Mutational analysis of a nanobody designed against a DUF3870 protein

The starting design was a 120-residue nanobody (VHH), modelled with its three complementarity-determining regions (CDRs) and part of its framework lying across the strands of its target, a DUF3870 domain-containing protein from Negativicutes. All structures and outcomes described here were computed, and none was confirmed by experiment.

Target sequence: MTSANKHELVLFSGYAKLPEGITATELYKVIGLIVVIDIETGIIKQADCTLATELACKQVSSVLIGHNISNGVEELQRDMDRKYQGSAKKAISTAIRIIYDKYRSYKLEEEQE

Starting nanobody, numbered sequentially rather than by an antibody scheme: EVQLVESGGGLVQPGGSLTLSCAASGFISIIAIMAWYRQAPGKKRELVAGVFLRGSTVYMDSVKGRFTISRDNAKNSVYLQMNSLRAEDTAVYYCAALEFIGDGSFPEYWGQGTLVTVSS

Predicted structure:
Amino acid sequence: MTSANKHELVLFSGYAKLPEGITATELYKVIGLIVVIDIETGIIKQADCTLATELACKQVSSVLIGHNISNGVEELQRDMDRKYQGSAKKAISTAIRIIYDKYRSYKLEEEQE
Amino acid sequence: EVQLVESGGGLVQPGGSLTLSCAASGFISIIAIMAWYRQAPGKKRELVAGVFLRGSTVYMDSVKGRFTISRDNAKNSVYLQMNSLRAEDTAVYYCAALEFIGDGSFPEYWGQGTLVTVSS
């Protein structure tokens, strides 16, 4: 039986501090984003976040899933800024950058093999 | 510290089924994802399936439709139901968890591994 394993999945995480005004309603002063990326294509296959409500995390995750970050994250960040108007908006954009930087570092190490 | 204890590995015939279990113990803030990885001899460890805190799942393509991951948040446990097993599923299976700690860190925890052998 032929396997379709050429699309390796890799887990990445990112984080950012929340603005002081919204930390009274969140469990933590920091938001986390977690993504699983098809490393060959750069497409985010699944995502979650640590915002306090299921609705907020579902909205953020739904924007993340399907984006191709091998082309950079500016398009994803603009899409997020438009589609998520919650108080953690800036923190999410920062966490996306951290995930991208980790993805790029991972890809760079693969190229140097 | 979180500890992961796996069980359920063994020898099974092709087409057979196994259920892997993994229980997390210790002080835990939030376990953001629980996952199963596998490693066959001479191959890289690969993500088989993951389940996020809120129940969303991800599967590698070769196991979709055959494997089901599930999570019991009350018990901090994760299960992998493996059906229609094939010889290429033979590997050591590792339970993994990613914790989220409020300072922005994501500590990783790994089990010891449980061997699954699919052979006639």

Target L9, L11, I34 and V36 formed a hydrophobic surface covered by binder A32, I33, L47, F52, V58, L98 and F106. On one side, CDR2 met target Q46 and D48 and reached a helix carrying target E54 and C57. On the other, binder S29 and F100 touched target Y28, a loop residue. Framework K44 formed a salt bridge with target E8. Each variant was compared with the parent sequence, meaning the best design at that point.

Predicted engagement of the target by the G102->P variant was essentially unchanged. In CDR3, glycine had only grazed target Y28 and V30, whereas proline rested against Y28. Proline often pairs well with aromatic rings, but the contact brought no clear benefit here, and the starting design remained the parent sequence.

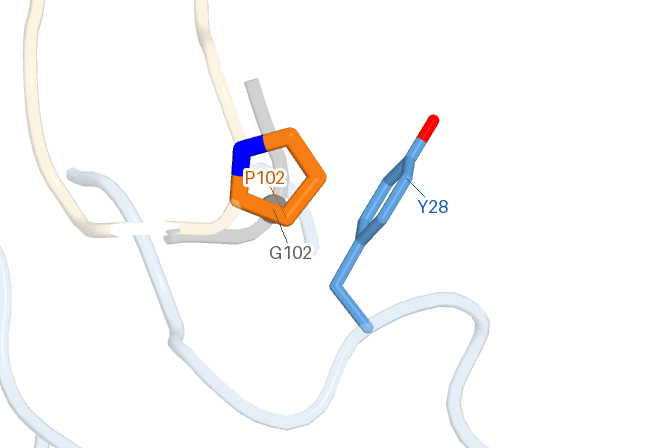
G102->P beside target Y28, with the old side chain in gray, the new one in orange and the target in blue. Only one of the repeated predictions is pictured each time, with dashes for its possible hydrogen bonds; a bond that most other predictions lack is treated as absent in the text.

The effect of F52->W with R54->K on predicted binding was severely detrimental. In CDR2, F52 had lain against target I34, V36, Q46, A47 and D48, while R54 had touched target E54 and C57 and hydrogen-bonded to the backbone of target L51. The variant could not be placed reliably on the target and was discarded. Tryptophan may have been too bulky, or lysine a poor substitute for arginine's hydrogen-bonding group, but the two effects could not be separated.

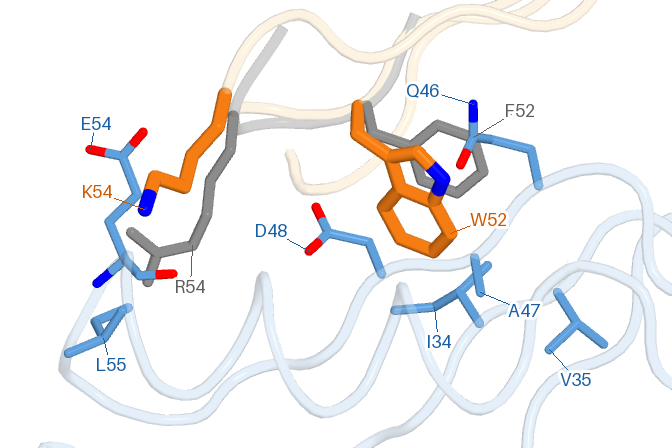
F52->W and R54->K laid onto the parent's pose, with target I34, V35, Q46, A47, D48, E54 and L55.

After T57->N and G102->M, modelled binding moved downward relative to the parent sequence. Position 57 in CDR2 kept its hydrogen bond to target Q46, which was made through the backbone, and methionine added contact with target Y28. These contacts did not explain the decline, and neither mutation was kept.

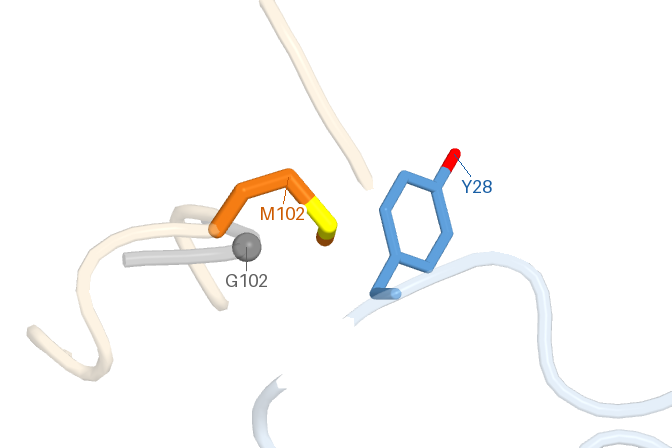
G102->M beside target Y28.

When F100->W and G102->L were made in CDR3, predicted binding went down. F100 had contacted target Y28, V30, G32 and T50, but tryptophan retained only Y28 and T50. Leucine reached target Y28 and binder R54 gained a salt bridge with target D48, while binder A32 lost target I34. The larger ring may have fitted less well, although its effect was not isolated. The parent sequence was retained.

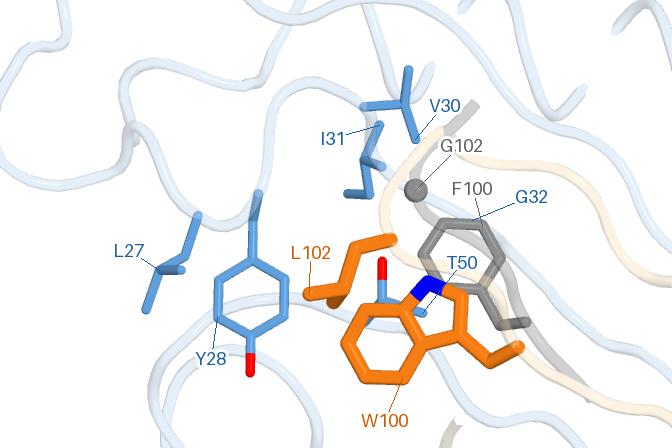
F100->W and G102->L with target L27, Y28, V30, I31, G32 and T50.

Comparing S29->G plus A32->M with the parent sequence gave the predicted advantage to the variant. In CDR1, glycine gave up the serine's hydrogen bond to target Y28. Methionine kept the alanine's contact with target I34 and extended to target C49 and T50. Binder I33 also gained target I34, and binder R54 formed a salt bridge with target D48. The long, flexible methionine plausibly filled space that alanine had left open, although glycine may have contributed too. Both mutations were carried forward.

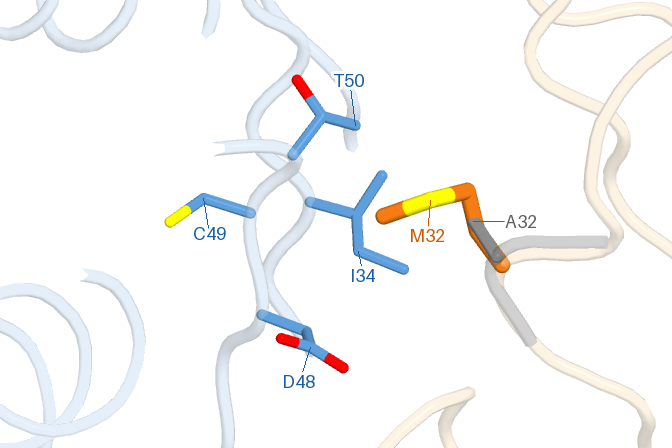
A32->M with target I34, D48, C49 and T50.

With R54->H and I101->L, modelled engagement of the target intensified. Histidine replaced the salt bridge to target D48 with a side-chain hydrogen bond and lost the bond to target L51. It preserved the backbone hydrogen bond to D48 and the packing against target D48, E54 and C57. In CDR3, I101 had brushed target Y28, and leucine made no consistent contact. Binder F106 gained target Y15, while binder F100 lost target Y28. A compact polar ring may suit the site beside the aspartate, but an indirect effect of leucine on CDR3 was also possible. Both mutations entered the parent sequence.

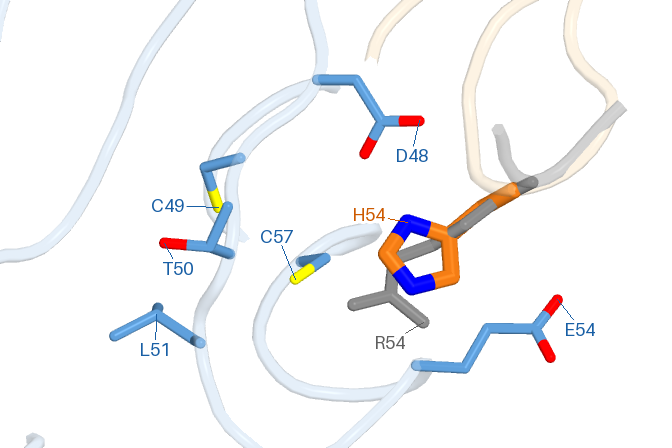
R54->H with target D48, C49, T50, L51, E54 and C57.

The computed effect of G102->P on binding, in this new background, was favorable. Proline again turned a glancing contact into packing against target Y28. This time binder I30 also gained target T25 and E26, and binder F100 gained target Y15. Because proline restricts the backbone, it may have steadied a loop arrangement made accessible by the intervening mutations, which would explain why the same change had been neutral earlier. It was carried forward.

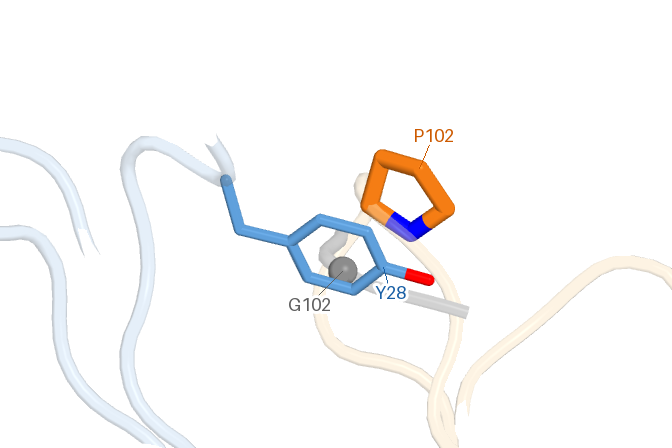
G102->P and the neighboring target residue Y28.

After F52->M and H54->W, modelled binding moved neither clearly up nor down. Methionine reached the same target residues as phenylalanine, suggesting that a flexible hydrophobic chain could occupy that site. Tryptophan lost the side-chain hydrogen bond to target D48 but bonded to the backbone of target C49 and touched target T53. Binder L53 gained target T50 as binder F106 lost target I34. The exchanges appeared to balance, and the pair was not adopted.

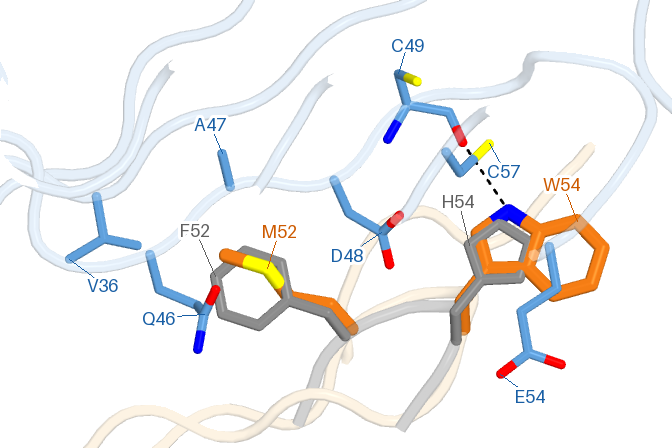
F52->M and H54->W with target V36, Q46, A47, D48, C49, E54 and C57.

When F52->Y and P102->V were introduced, predicted binding fell sharply. No dependable arrangement of the complex emerged, so the fate of the strand contacts at position 52 and the target Y28 contact at position 102 was unknown. Tyrosine's hydroxyl may have been hard to accommodate, consistent with the earlier variant that enlarged F52, but valine could also have disturbed CDR3. The variant was discarded.

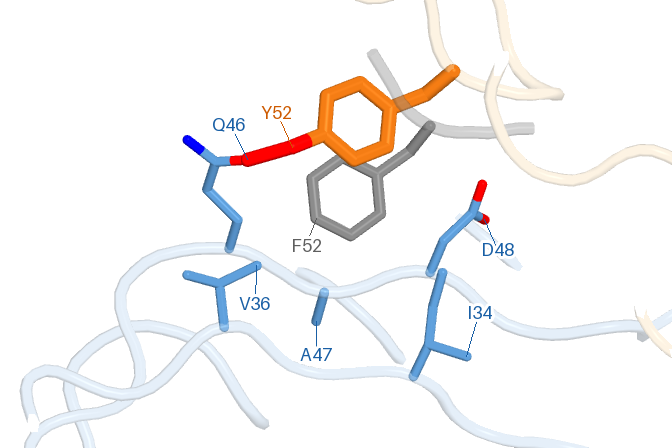
F52->Y with target I34, V36, Q46, A47 and D48.

Between the F100->V, L101->F variant and the parent sequence, the predicted advantage went to the parent. F100 had by now spanned target Y15, Y28, V30, I31, G32 and T50, with a backbone hydrogen bond to Y28. The short, branched valine only skimmed G32 and T50. Phenylalanine at 101, where leucine had been marginal to the interface, found no lasting contact. Lost packing at position 100 was the likelier cause, and neither mutation was kept.

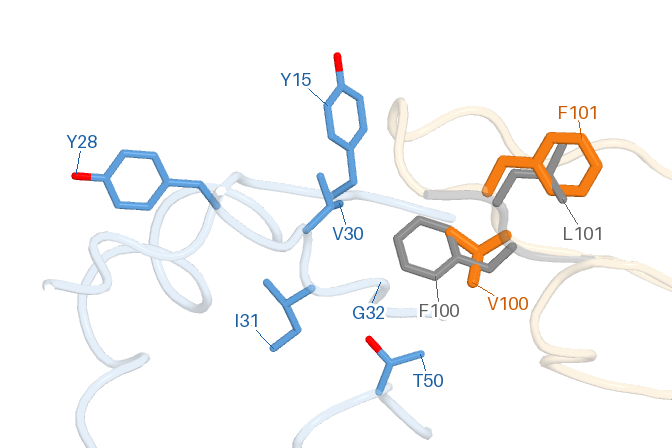
F100->V and L101->F with target Y15, Y28, V30, I31, G32 and T50.

Computed engagement by the P102->A variant persisted at about the same level. Alanine sat against target Y28 as proline had, suggesting that a small nonpolar side chain was sufficient and the proline ring was not essential. Proline stayed in the parent sequence.

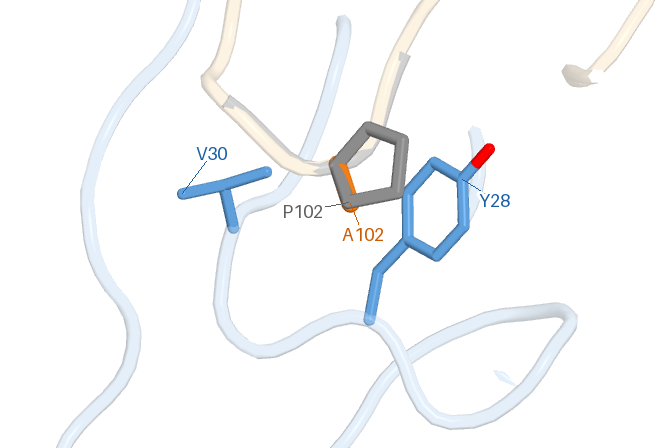
P102->A with target Y28 and V30.

The predicted effect of Y59->V with L101->I was strongly detrimental. Position 59 in CDR2 only grazed target L9 before and after, and position 101 lost its faint contact with target Y28 and V30. Binder I30 also separated from target T25 and E26. The direct contacts did not account for so large a loss, which may have reflected altered support of the binding loops. The pair was dropped.

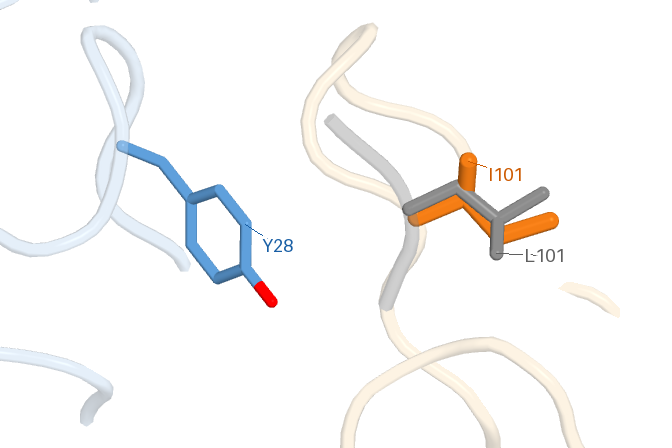
L101->I beside target Y28.

After L98->Q, modelled binding showed no clear movement. Leucine in CDR3 had made only light contact with target L11, S13 and I34, whereas glutamine settled against L11 and I34. Binder I33 gained target L11, but binder F106 lost target I34. The position evidently tolerated a polar amide without benefiting from it, and leucine was retained.

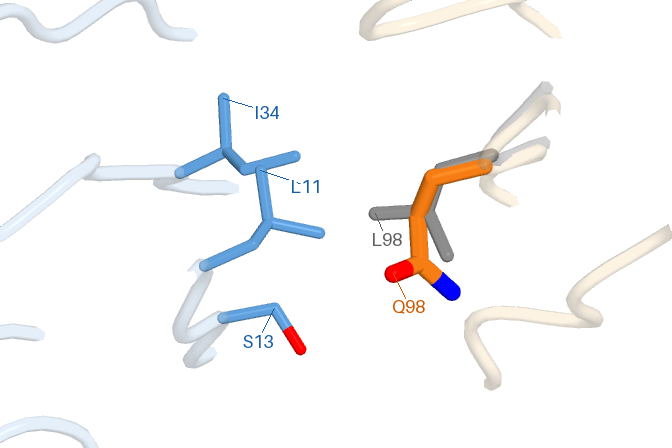
L98->Q with target L11, S13 and I34.

When I30->N and F106->S were combined, expected binding went down. I30 in CDR1 had contacted target T25, E26, Y28 and T50, and F106 in CDR3 had covered target S13, G14, Y15, G32 and I34. Asparagine scarcely reached T50, and serine scarcely reached S13. Binder F100 also lost its packing and hydrogen bond with target Y28. New contacts from binder I33 to target L11 and binder L98 to target I34 apparently could not offset the removal of both hydrophobic side chains, and the variant was set aside.

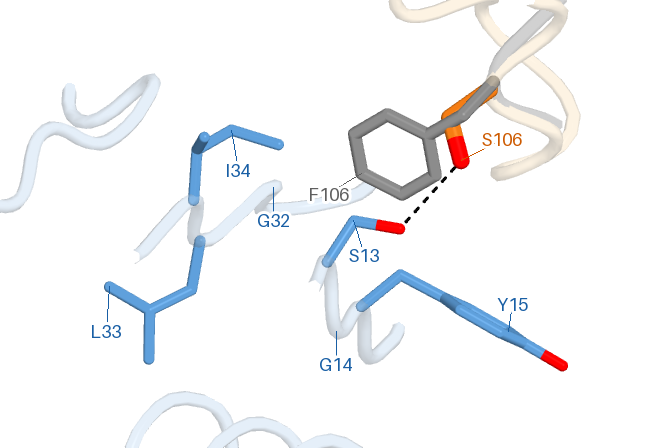
F106->S with target S13, G14, Y15, G32, L33 and I34.

F100->L against the parent sequence was roughly a tie in predicted binding. Leucine kept the backbone hydrogen bond to target Y28 and the packing against target Y28 and T50. The other phenylalanine contacts disappeared, as did that between binder F106 and target Y15. An aromatic ring therefore seemed dispensable here, although F100 remained in the parent sequence.

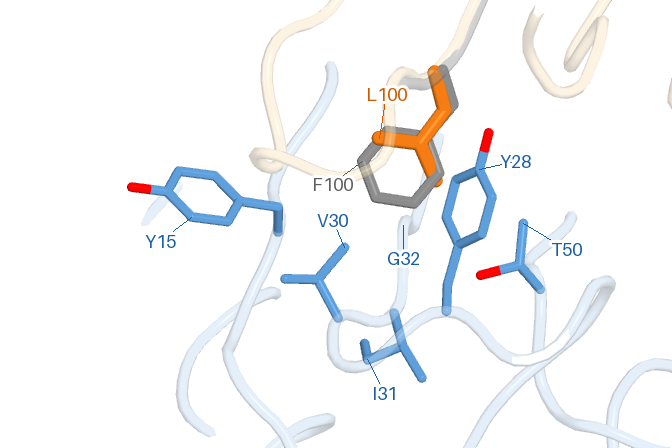
F100->L with target Y15, Y28, V30, I31, G32 and T50.

With M32->L and H54->R, predicted engagement waned. Leucine touched target I34 and T50 but no longer reached target C49. Arginine recovered the bond to the backbone of target L51 while losing histidine's side-chain bond to target D48. Binder I30 lost target T25 and E26, although binder I33 gained target L11 and framework E46 hydrogen-bonded to target N5. The result was consistent with a preference for methionine, histidine or both, and both were retained.

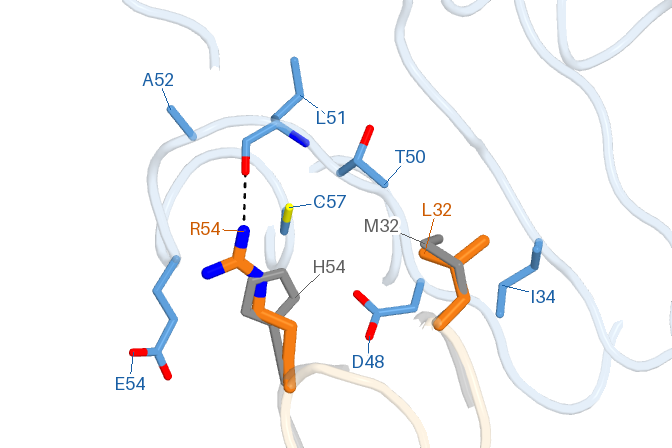
M32->L and H54->R with target I34, D48, T50, L51, A52, E54 and C57.

The effect of G29->I with G104->K on computed binding was severely detrimental. G29 in CDR1 had lain just within reach of target Y28, and G104 in CDR3 just within reach of target Y15 and V30. The variant yielded no trustworthy binding geometry and was discarded. Either glycine may have allowed a backbone turn or close approach that a large side chain prevented.

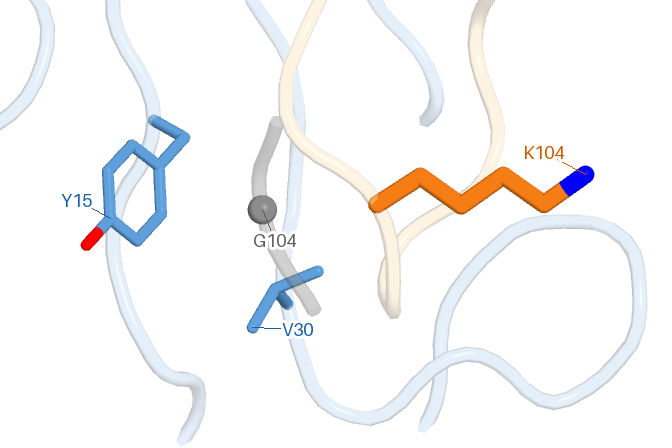
G104->K laid onto the parent's pose, with target Y15 and V30.

The best design overall carried S29->G, A32->M, R54->H, I101->L and G102->P. It was predicted to bind far better than the starting nanobody, and its interface was modelled with confidence.

Final sequence: EVQLVESGGGLVQPGGSLTLSCAASGFIGIIMIMAWYRQAPGKKRELVAGVFLHGSTVYMDSVKGRFTISRDNAKNSVYLQMNSLRAEDTAVYYCAALEFLPDGSFPEYWGQGTLVTVSS

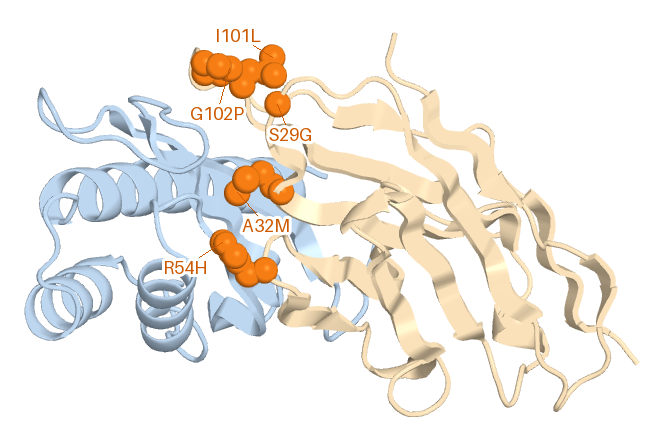
The final complex, with the target in pale blue, the binder in pale orange and side chains that differ from the start as orange spheres.

Taken together, the predictions favored hydrophobic coverage of the strands around target I34 and V36, supplied by binder M32, I33, L47, F52, V58 and F106. They favored designs with a long, flexible side chain at position 32 that reached target C49 and T50, and with phenylalanine at 52, where methionine was tolerated alongside W54. At the polar edge, they favored backbone hydrogen bonds from binder positions 53, 54 and 57 to target D48 and Q46, together with a hydrogen-bonding ring at 54. Around target Y28, the preferred designs had isoleucine at 30, phenylalanine or leucine at 100, and proline or alanine at 102.

The predictions disfavored variants with tryptophan or tyrosine at 52, valine or tryptophan at 100, small polar residues at 30 and 106, or larger side chains at 102. They also argued against bulky replacements for G29 and G104 and against combining Y59->V with L101->I, even though those positions hardly met the target. Each of these cautions came from paired mutations, so it applies most firmly to the combination tested.